A tyrosine on one helix of the target, a DUF3231 family protein from Bacillaceae, lay near the middle of the binding site, between two methionine-bearing stretches of helix and close to a loop rich in hydrophobic and basic residues. The starting design was a helical minibinder of 92 residues. Every structure and binding effect described here was computed, and none was measured.

Target sequence: MENKHNHVMLTSSKLSYLWTTYLSDSMSICIFKHFLQHIEDEEIKAIVTFAMQSSEKHINFIREIYSKEDIQIPQGFTEADINLKAKRLFSDVFYLQYIKNMSKGGLVTYGRVIQNIYRQDILTFFNTCLMQTIELNTKVTNLLLEKGIALRPPTIPYPKK

Starting binder sequence: GVADFVSQIVYHVLIMALISAGDDREDVKAALREKRAIYRDLVRRHGEPDVRDEVLRELDRAFDEVERDLDRLSPDEIADRVRRFRERQRDR

Structure prediction before any mutation:
Amino acid sequence: MENKHNHVMLTSSKLSYLWTTYLSDSMSICIFKHFLQHIEDEEIKAIVTFAMQSSEKHINFIREIYSKEDIQIPQGFTEADINLKAKRLFSDVFYLQYIKNMSKGGLVTYGRVIQNIYRQDILTFFNTCLMQTIELNTKVTNLLLEKGIALRPPTIPYPKK
Amino acid sequence: GVADFVSQIVYHVLIMALISAGDDREDVKAALREKRAIYRDLVRRHGEPDVRDEVLRELDRAFDEVERDLDRLSPDEIADRVRRFRERQRDR
């Protein structure tokens, strides 16, 4: 029974999450394609590739949801936004740490988002995003440990006083 | 160049913070401050020597811009600005 006017009103919370996630995932794909131009370490390259493929799956699913809801698919970021000629800015370790920090943020983000979602198809999507982020975080953490890089606890101190 | 790519990273951080904190501007600002500190440290440790100082300057500039926008703009206006950021880069 709801029409386009009511549909727009419903975008203020749950579709805003989808819209913002689409922008984030489409932008991260562009960033990761730039990273892949410069990464020499094959193990780090594999992790960045996994992260990029996860983002690709996310935007495809969001497109499917928008199509079902008869909502205009966001323009987002595309291959035209990839800086393919940018020079190497960082060592390969930076890219691994970048992904580590993204996955930490993603775990918190998706954990918070799913607490407030009651529409099953949207909940299923964000549950999938959370599960993929857990897998990514595990892969990154294991590689950081293997390379002797993840030796420090988080900057948050142990609880005292 | 460097400025454009660093801005792309910082706006990506903003998009992630908007998702996690929703409409609470103070939570978004706190997330951005935490991320700025993390990325400054990463650039200091892992930035290529010939560009590290430039990347640090552009990082601070981009974060300053985003924090000012949070003080003035609604989440929808910020999302629109992020989308239009892409179009500005094409025209340059």

The binder's first helix lay across target T20, S24, M27, I31 and that tyrosine, Y98. Its second helix and the following loop met the target from K87 to N101, and its fourth helix reached Q75 to D81. Each round was compared with the reference, the best design up to that point.

## Round 1: positions 20, 45 and 46

When S to R at position 20, R to Y at 45 and H to N at 46 were introduced together, predicted binding weakened sharply. Binder S20 had touched target T109 and made a backbone hydrogen bond to R112, while R45 had no stable partner. Binder H46 had rested on target V93 and F94, pairing backbones with S91. No reliable pose emerged, and no single replacement could be blamed.

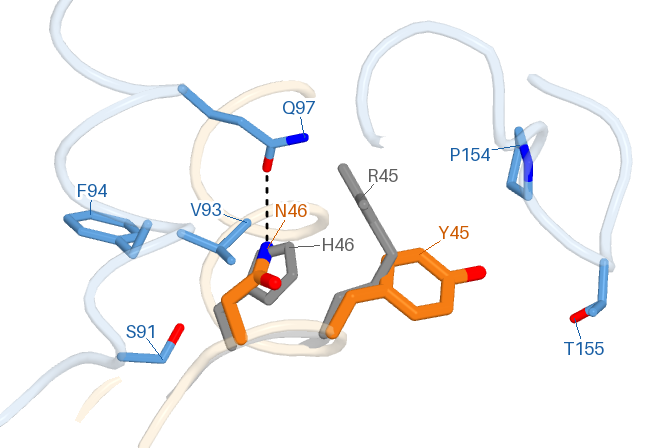
H to N at 46 and R to Y at 45 near target S91, V93 and F94, with old side chains gray, new ones orange and target residues blue. Only one of the repeated predictions is pictured each time, with dashes for its possible hydrogen bonds; some don't hold up in repeat predictions, and the text doesn't count them.

## Round 2: position 5

With F to W at position 5, modelled binding dropped steeply. The phenylalanine had nestled among target I31, H34, F35 and L89. The variant could not be placed with confidence, perhaps because the larger indole overfilled this hollow.

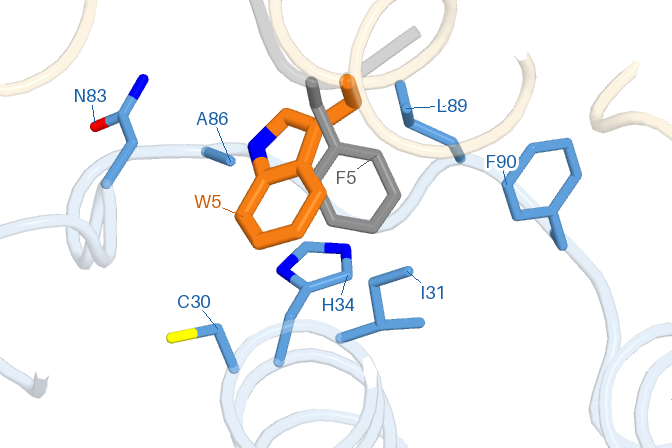
F to W at 5 near target I31, H34 and L89.

## Round 3: positions 11, 39 and 48

Against the reference, Y to L at position 11, Y to F at 39 and E to Y at 48 were predicted to lose heavily. Binder Y11 had grazed target M27, and Y39 had leaned on Y98. Binder E48 had lain along target R88 to F90, with a salt bridge to R88 and a backbone bond to L89. Losing that charge was a plausible cause, but the pose was uncertain and the replacements were not separated.

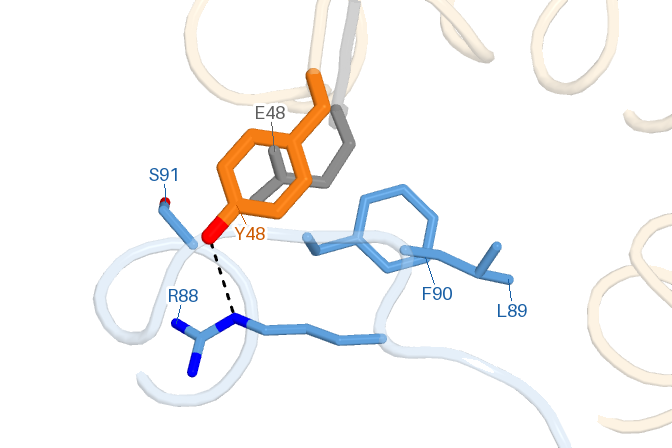
E to Y at 48 beside target R88, L89 and F90.

## Round 4: positions 5, 12 and 38

Introducing F to N at position 5, H to T at 12 and I to Q at 38 greatly weakened computed binding. Binder H12 had hydrogen-bonded to target S24 and Y98 amid M27, S28, I31 and M102, whereas I38 only brushed N101. No dependable pose remained. Shrinking both F5 and H12 probably left gaps under the first helix.

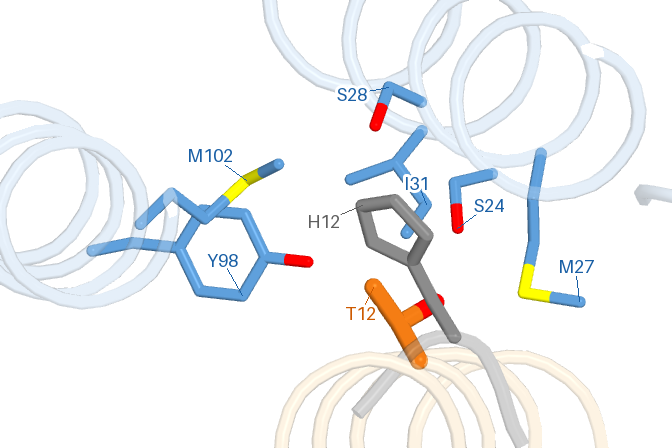
H to T at 12 among target S24, M27, Y98 and M102.

## Round 5: position 39

After Y to W at position 39, binding fell a long way in the model. The tyrosine had lain against target Y98. Tryptophan gave no trustworthy pose, suggesting that this spot could not take a wider ring.

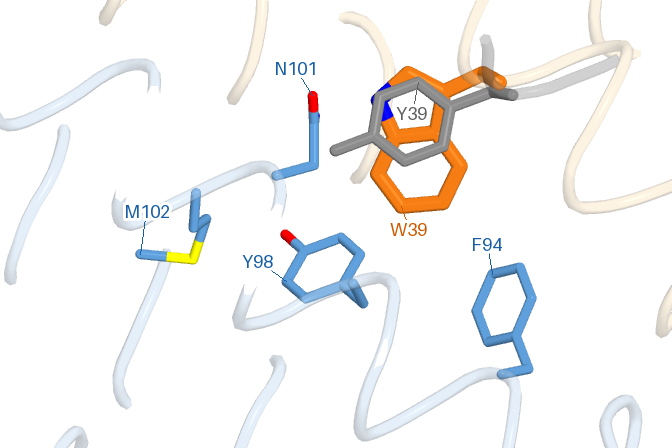
Y to W at 39 near target Y98 and N101.

## Round 6: position 20

S to Q at position 20 was a predicted loss by a wide margin, and left the pose unresolved. Serine had sat close against target T109 and R112, where a longer side chain may have lacked room. That would also fit the arginine tried in round 1.

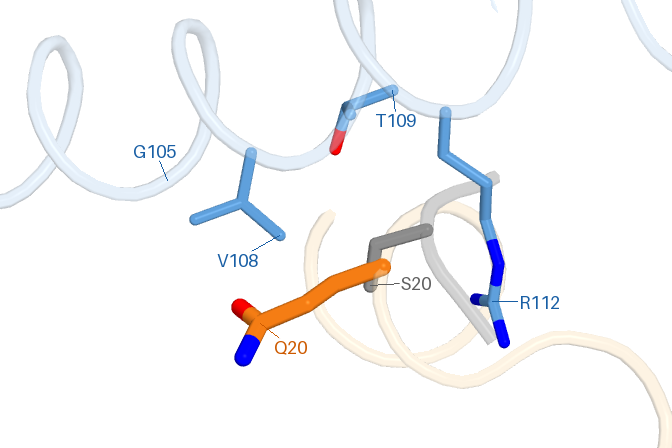
S to Q at 20 beside target T109 and R112.

## Round 7: position 79

When A to R at position 79 was introduced, predicted binding improved. Alanine on the fourth helix had scarcely reached target L23. Arginine hydrogen-bonded to target S16 and T20 and lay against W19, as suits a long side chain with a donor-rich tip. These gains apparently outweighed the lost contacts of binder F5 with target L89 and binder I15 with target L23. This design became the reference.

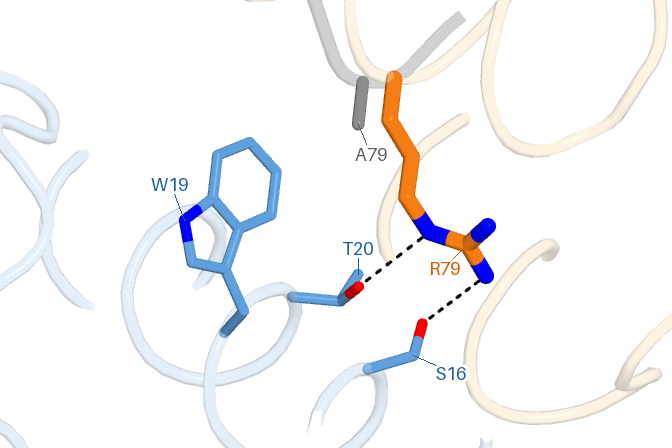
A to R at 79 with target S16, W19 and T20.

## Round 8: position 38

With I to V at position 38, modelled binding held about steady. Both side chains only skimmed target N101, so the missing carbon probably mattered little. The salt bridge from binder D50 to target K87 also disappeared. The reference kept isoleucine.

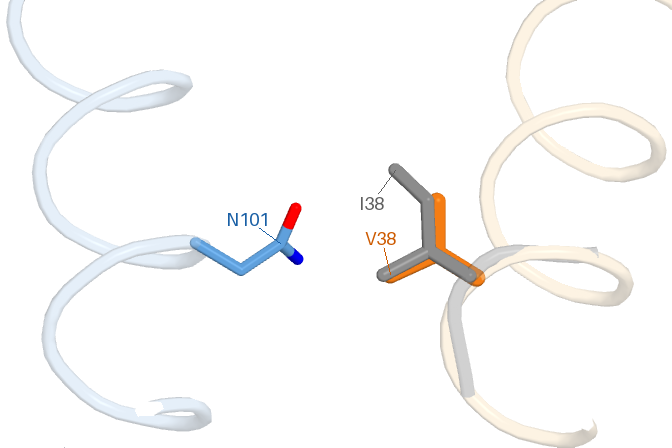
I to V at 38 beside target N101.

## Round 9: position 42

Against the reference, L to H at position 42 lost badly on predicted binding. Leucine had fitted against target F94 and Q97. Histidine yielded no credible pose, and its flat, polar ring may have matched that surface poorly.

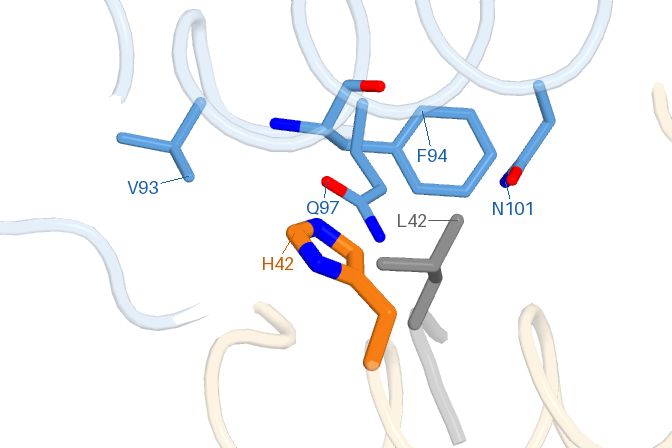
L to H at 42 near target F94 and Q97.

## Round 10: position 47

Introducing G to L at position 47 left computed binding much weaker and the pose in doubt. Glycine, in the loop after the second helix, had only light contact with target L89 and F90. Leucine may have crowded them, or disfavored a backbone turn that glycine adopts easily.

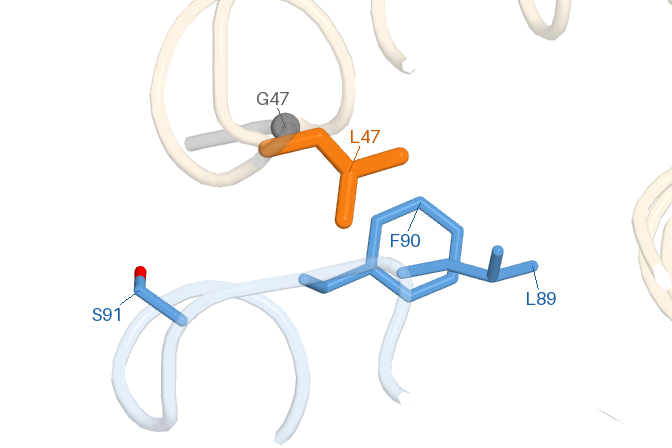
G to L at 47, overlaid on the earlier design's pose, near target L89, F90 and S91.

## Round 11: positions 4, 5 and 20

After D to A at position 4, F to Y at 5 and S to T at 20, modelled binding dropped sharply. Binder A4 lost the aspartate's faint contact with target N83. Binder Y5 kept target H34 but left I31, F35 and F90 for N83 and A86, hydrogen-bonding to the N83 backbone. Binder T20 hydrogen-bonded to target T109 and kept the R112 bond. Elsewhere, binder G1 and Q8 lost hydrogen bonds, while I15 and H46 gained contacts. The ring's exit from its hydrophobic hollow was a likely, but not isolated, cause.

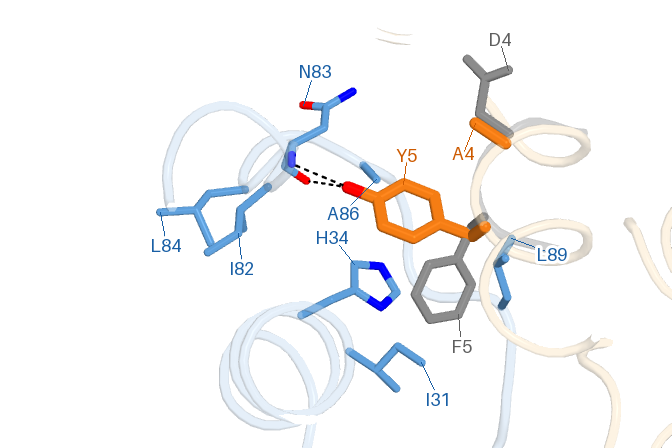
F to Y at 5 and D to A at 4 near target I31, H34, N83 and A86.

## Round 12: position 90

R to Y at position 90 was expected to lose heavily to the reference. This arginine on the binder's fourth helix had formed a salt bridge with target D81. Tyrosine could not supply the charge, which may explain why no convincing pose was found.

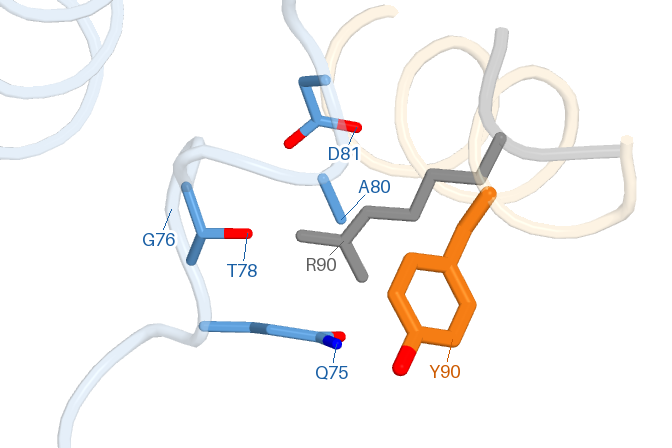
R to Y at 90 near target D81.

## Round 13: position 42

When L to V at position 42 was introduced, predicted binding weakened greatly and no firm pose emerged. Valine was hydrophobic like leucine, but shorter and branched nearer the backbone. Together with round 9, this suggested that target F94 and Q97 suited leucine's particular shape.

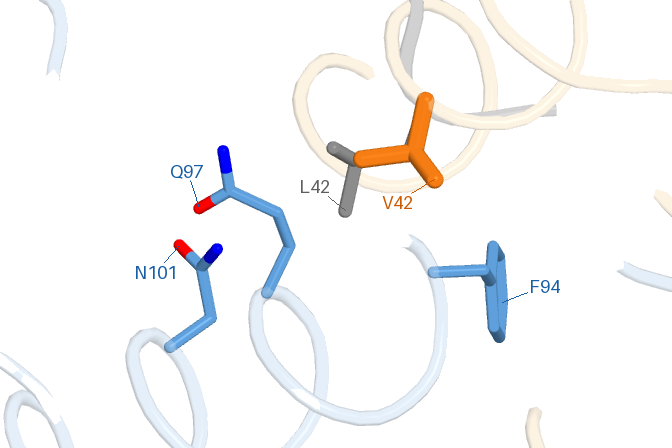
L to V at 42, overlaid on the earlier design's pose, near target F94 and Q97.

## Round 14: positions 12, 15 and 19

With H to R at position 12, I to M at 15 and I to L at 19, modelled binding rose. Binder R12 retained the histidine's hydrogen bond to target S28 and its packing against S24, M27, S28 and M102, but gave up I31 and the bonds to S24 and Y98. Binder M15 added target L23 and M27 to T20 and S24. Binder L19 kept target T109 and traded T20 for Y17 and V113. Binder F5, I9 and Y11 also gained packing, while G1 lost a hydrogen bond. Broader hydrophobic coverage may have driven the gain, though the credit could not be divided. All three entered the reference.

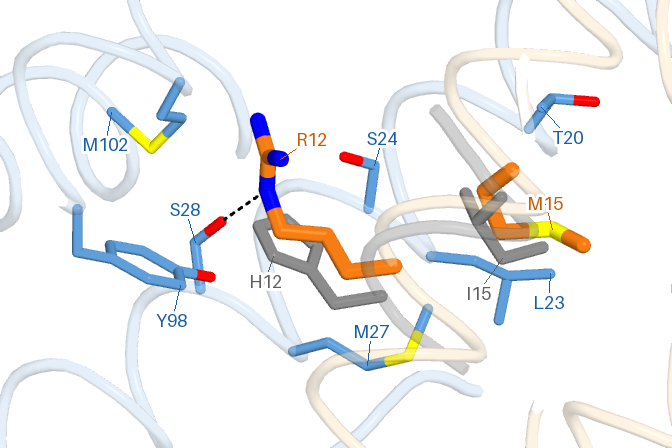
H to R at 12 and I to M at 15 among target T20, L23, S24, M27 and S28.

## Round 15: position 12

Against the new reference, R to M at position 12 lost on predicted binding. Methionine kept target M27 and reached Y98, but let go of S24, M102 and S28, hydrogen bond included. Binder M16 also lost target S24 and Y110, and binder L19 swapped target V113 for T20. This serine-lined spot seemed to prefer a large side chain with a polar end, so arginine stayed.

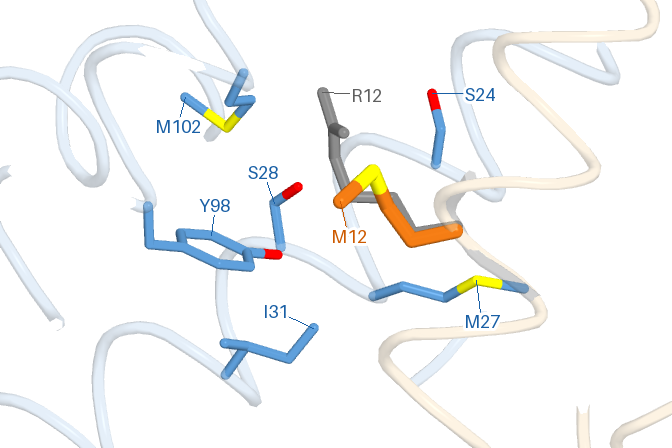
R to M at 12 among target S24, M27, S28 and Y98.

## Round 16: position 42

When L to V at position 42 was introduced again, now into the updated reference, computed binding was again far weaker. This time a pose was obtained, with valine touching target F94 and Q97 just as leucine had. The contacts did not explain the loss, although valine's lower helix propensity may have contributed.

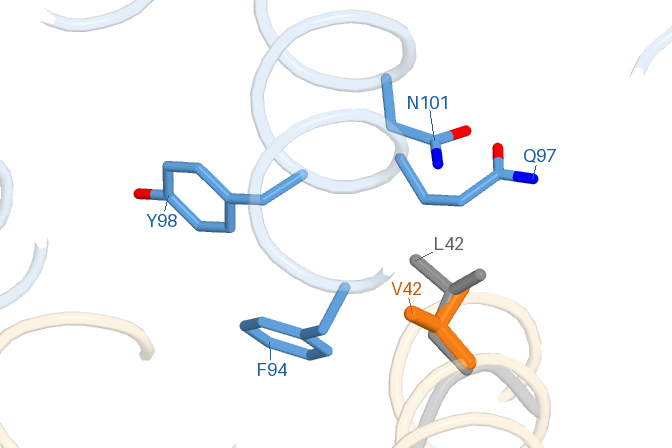
L to V at 42 against target F94 and Q97.

## Round 17: position 8

With Q to L at position 8, binding rose in the model. Glutamine had touched only target F77 in the reference. Leucine kept F77 and added M27 and I31, a hydrophobic cluster that plausibly suited it better than an amide. Binder V43 also gained target F94, while binder M16 lost target S24 and binder S20 lost a hydrogen bond to target R112. The replacement was kept.

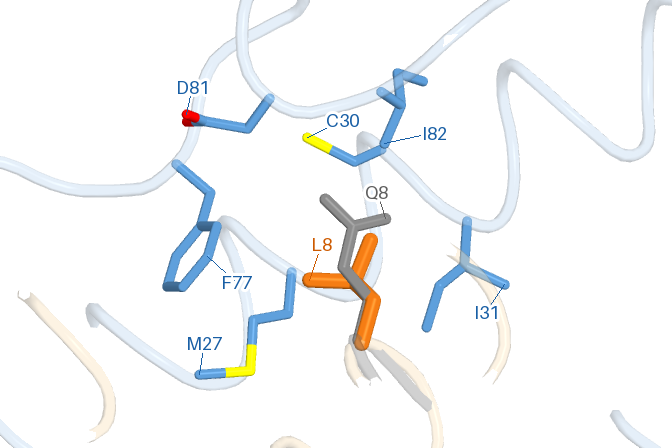
Q to L at 8 among target M27, I31 and F77.

## What the predictions favored

The best design came from round 17 and carried L8, R12, M15, L19 and R79. Its interface was confidently modelled, and its predicted binding was far better than that of the starting design.

Final binder sequence: GVADFVSLIVYRVLMMALLSAGDDREDVKAALREKRAIYRDLVRRHGEPDVRDEVLRELDRAFDEVERDLDRLSPDEIRDRVRRFRERQRDR

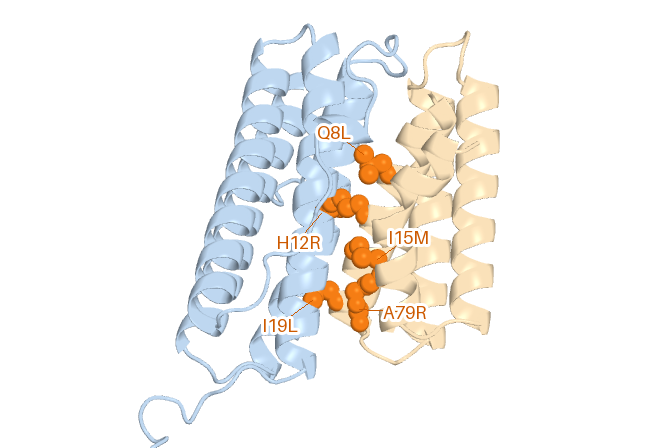
The final complex, with the target pale blue, the binder pale orange and side chains that differ from the start as orange spheres.

On the binder's first helix, the predictions favored phenylalanine at 5 and leucine at 8, flanking target I31. Position 12 favored a large side chain able to hydrogen-bond to target S28. Methionine at 15 and leucine at 19 were supported only as a set with R12, and serine remained the choice at 20.

Along the second helix and loop, the predictions favored tyrosine at 39 against target Y98, leucine at 42 against F94, and glycine at 47. Binder H46 and E48 held the target's R88 to F94 stretch, though neither was tested alone, and position 38 tolerated valine. On the fourth helix, arginines were favored at 79, facing target S16, W19 and T20, and at 90, near target D81.

The predictions argued against tryptophan at 5 or 39, methionine at 12, a longer side chain at 20, histidine or valine at 42, leucine at 47 and tyrosine at 90. Overall, they favored extending side chains that fell short of nearby target surface and preserving those that already fitted closely.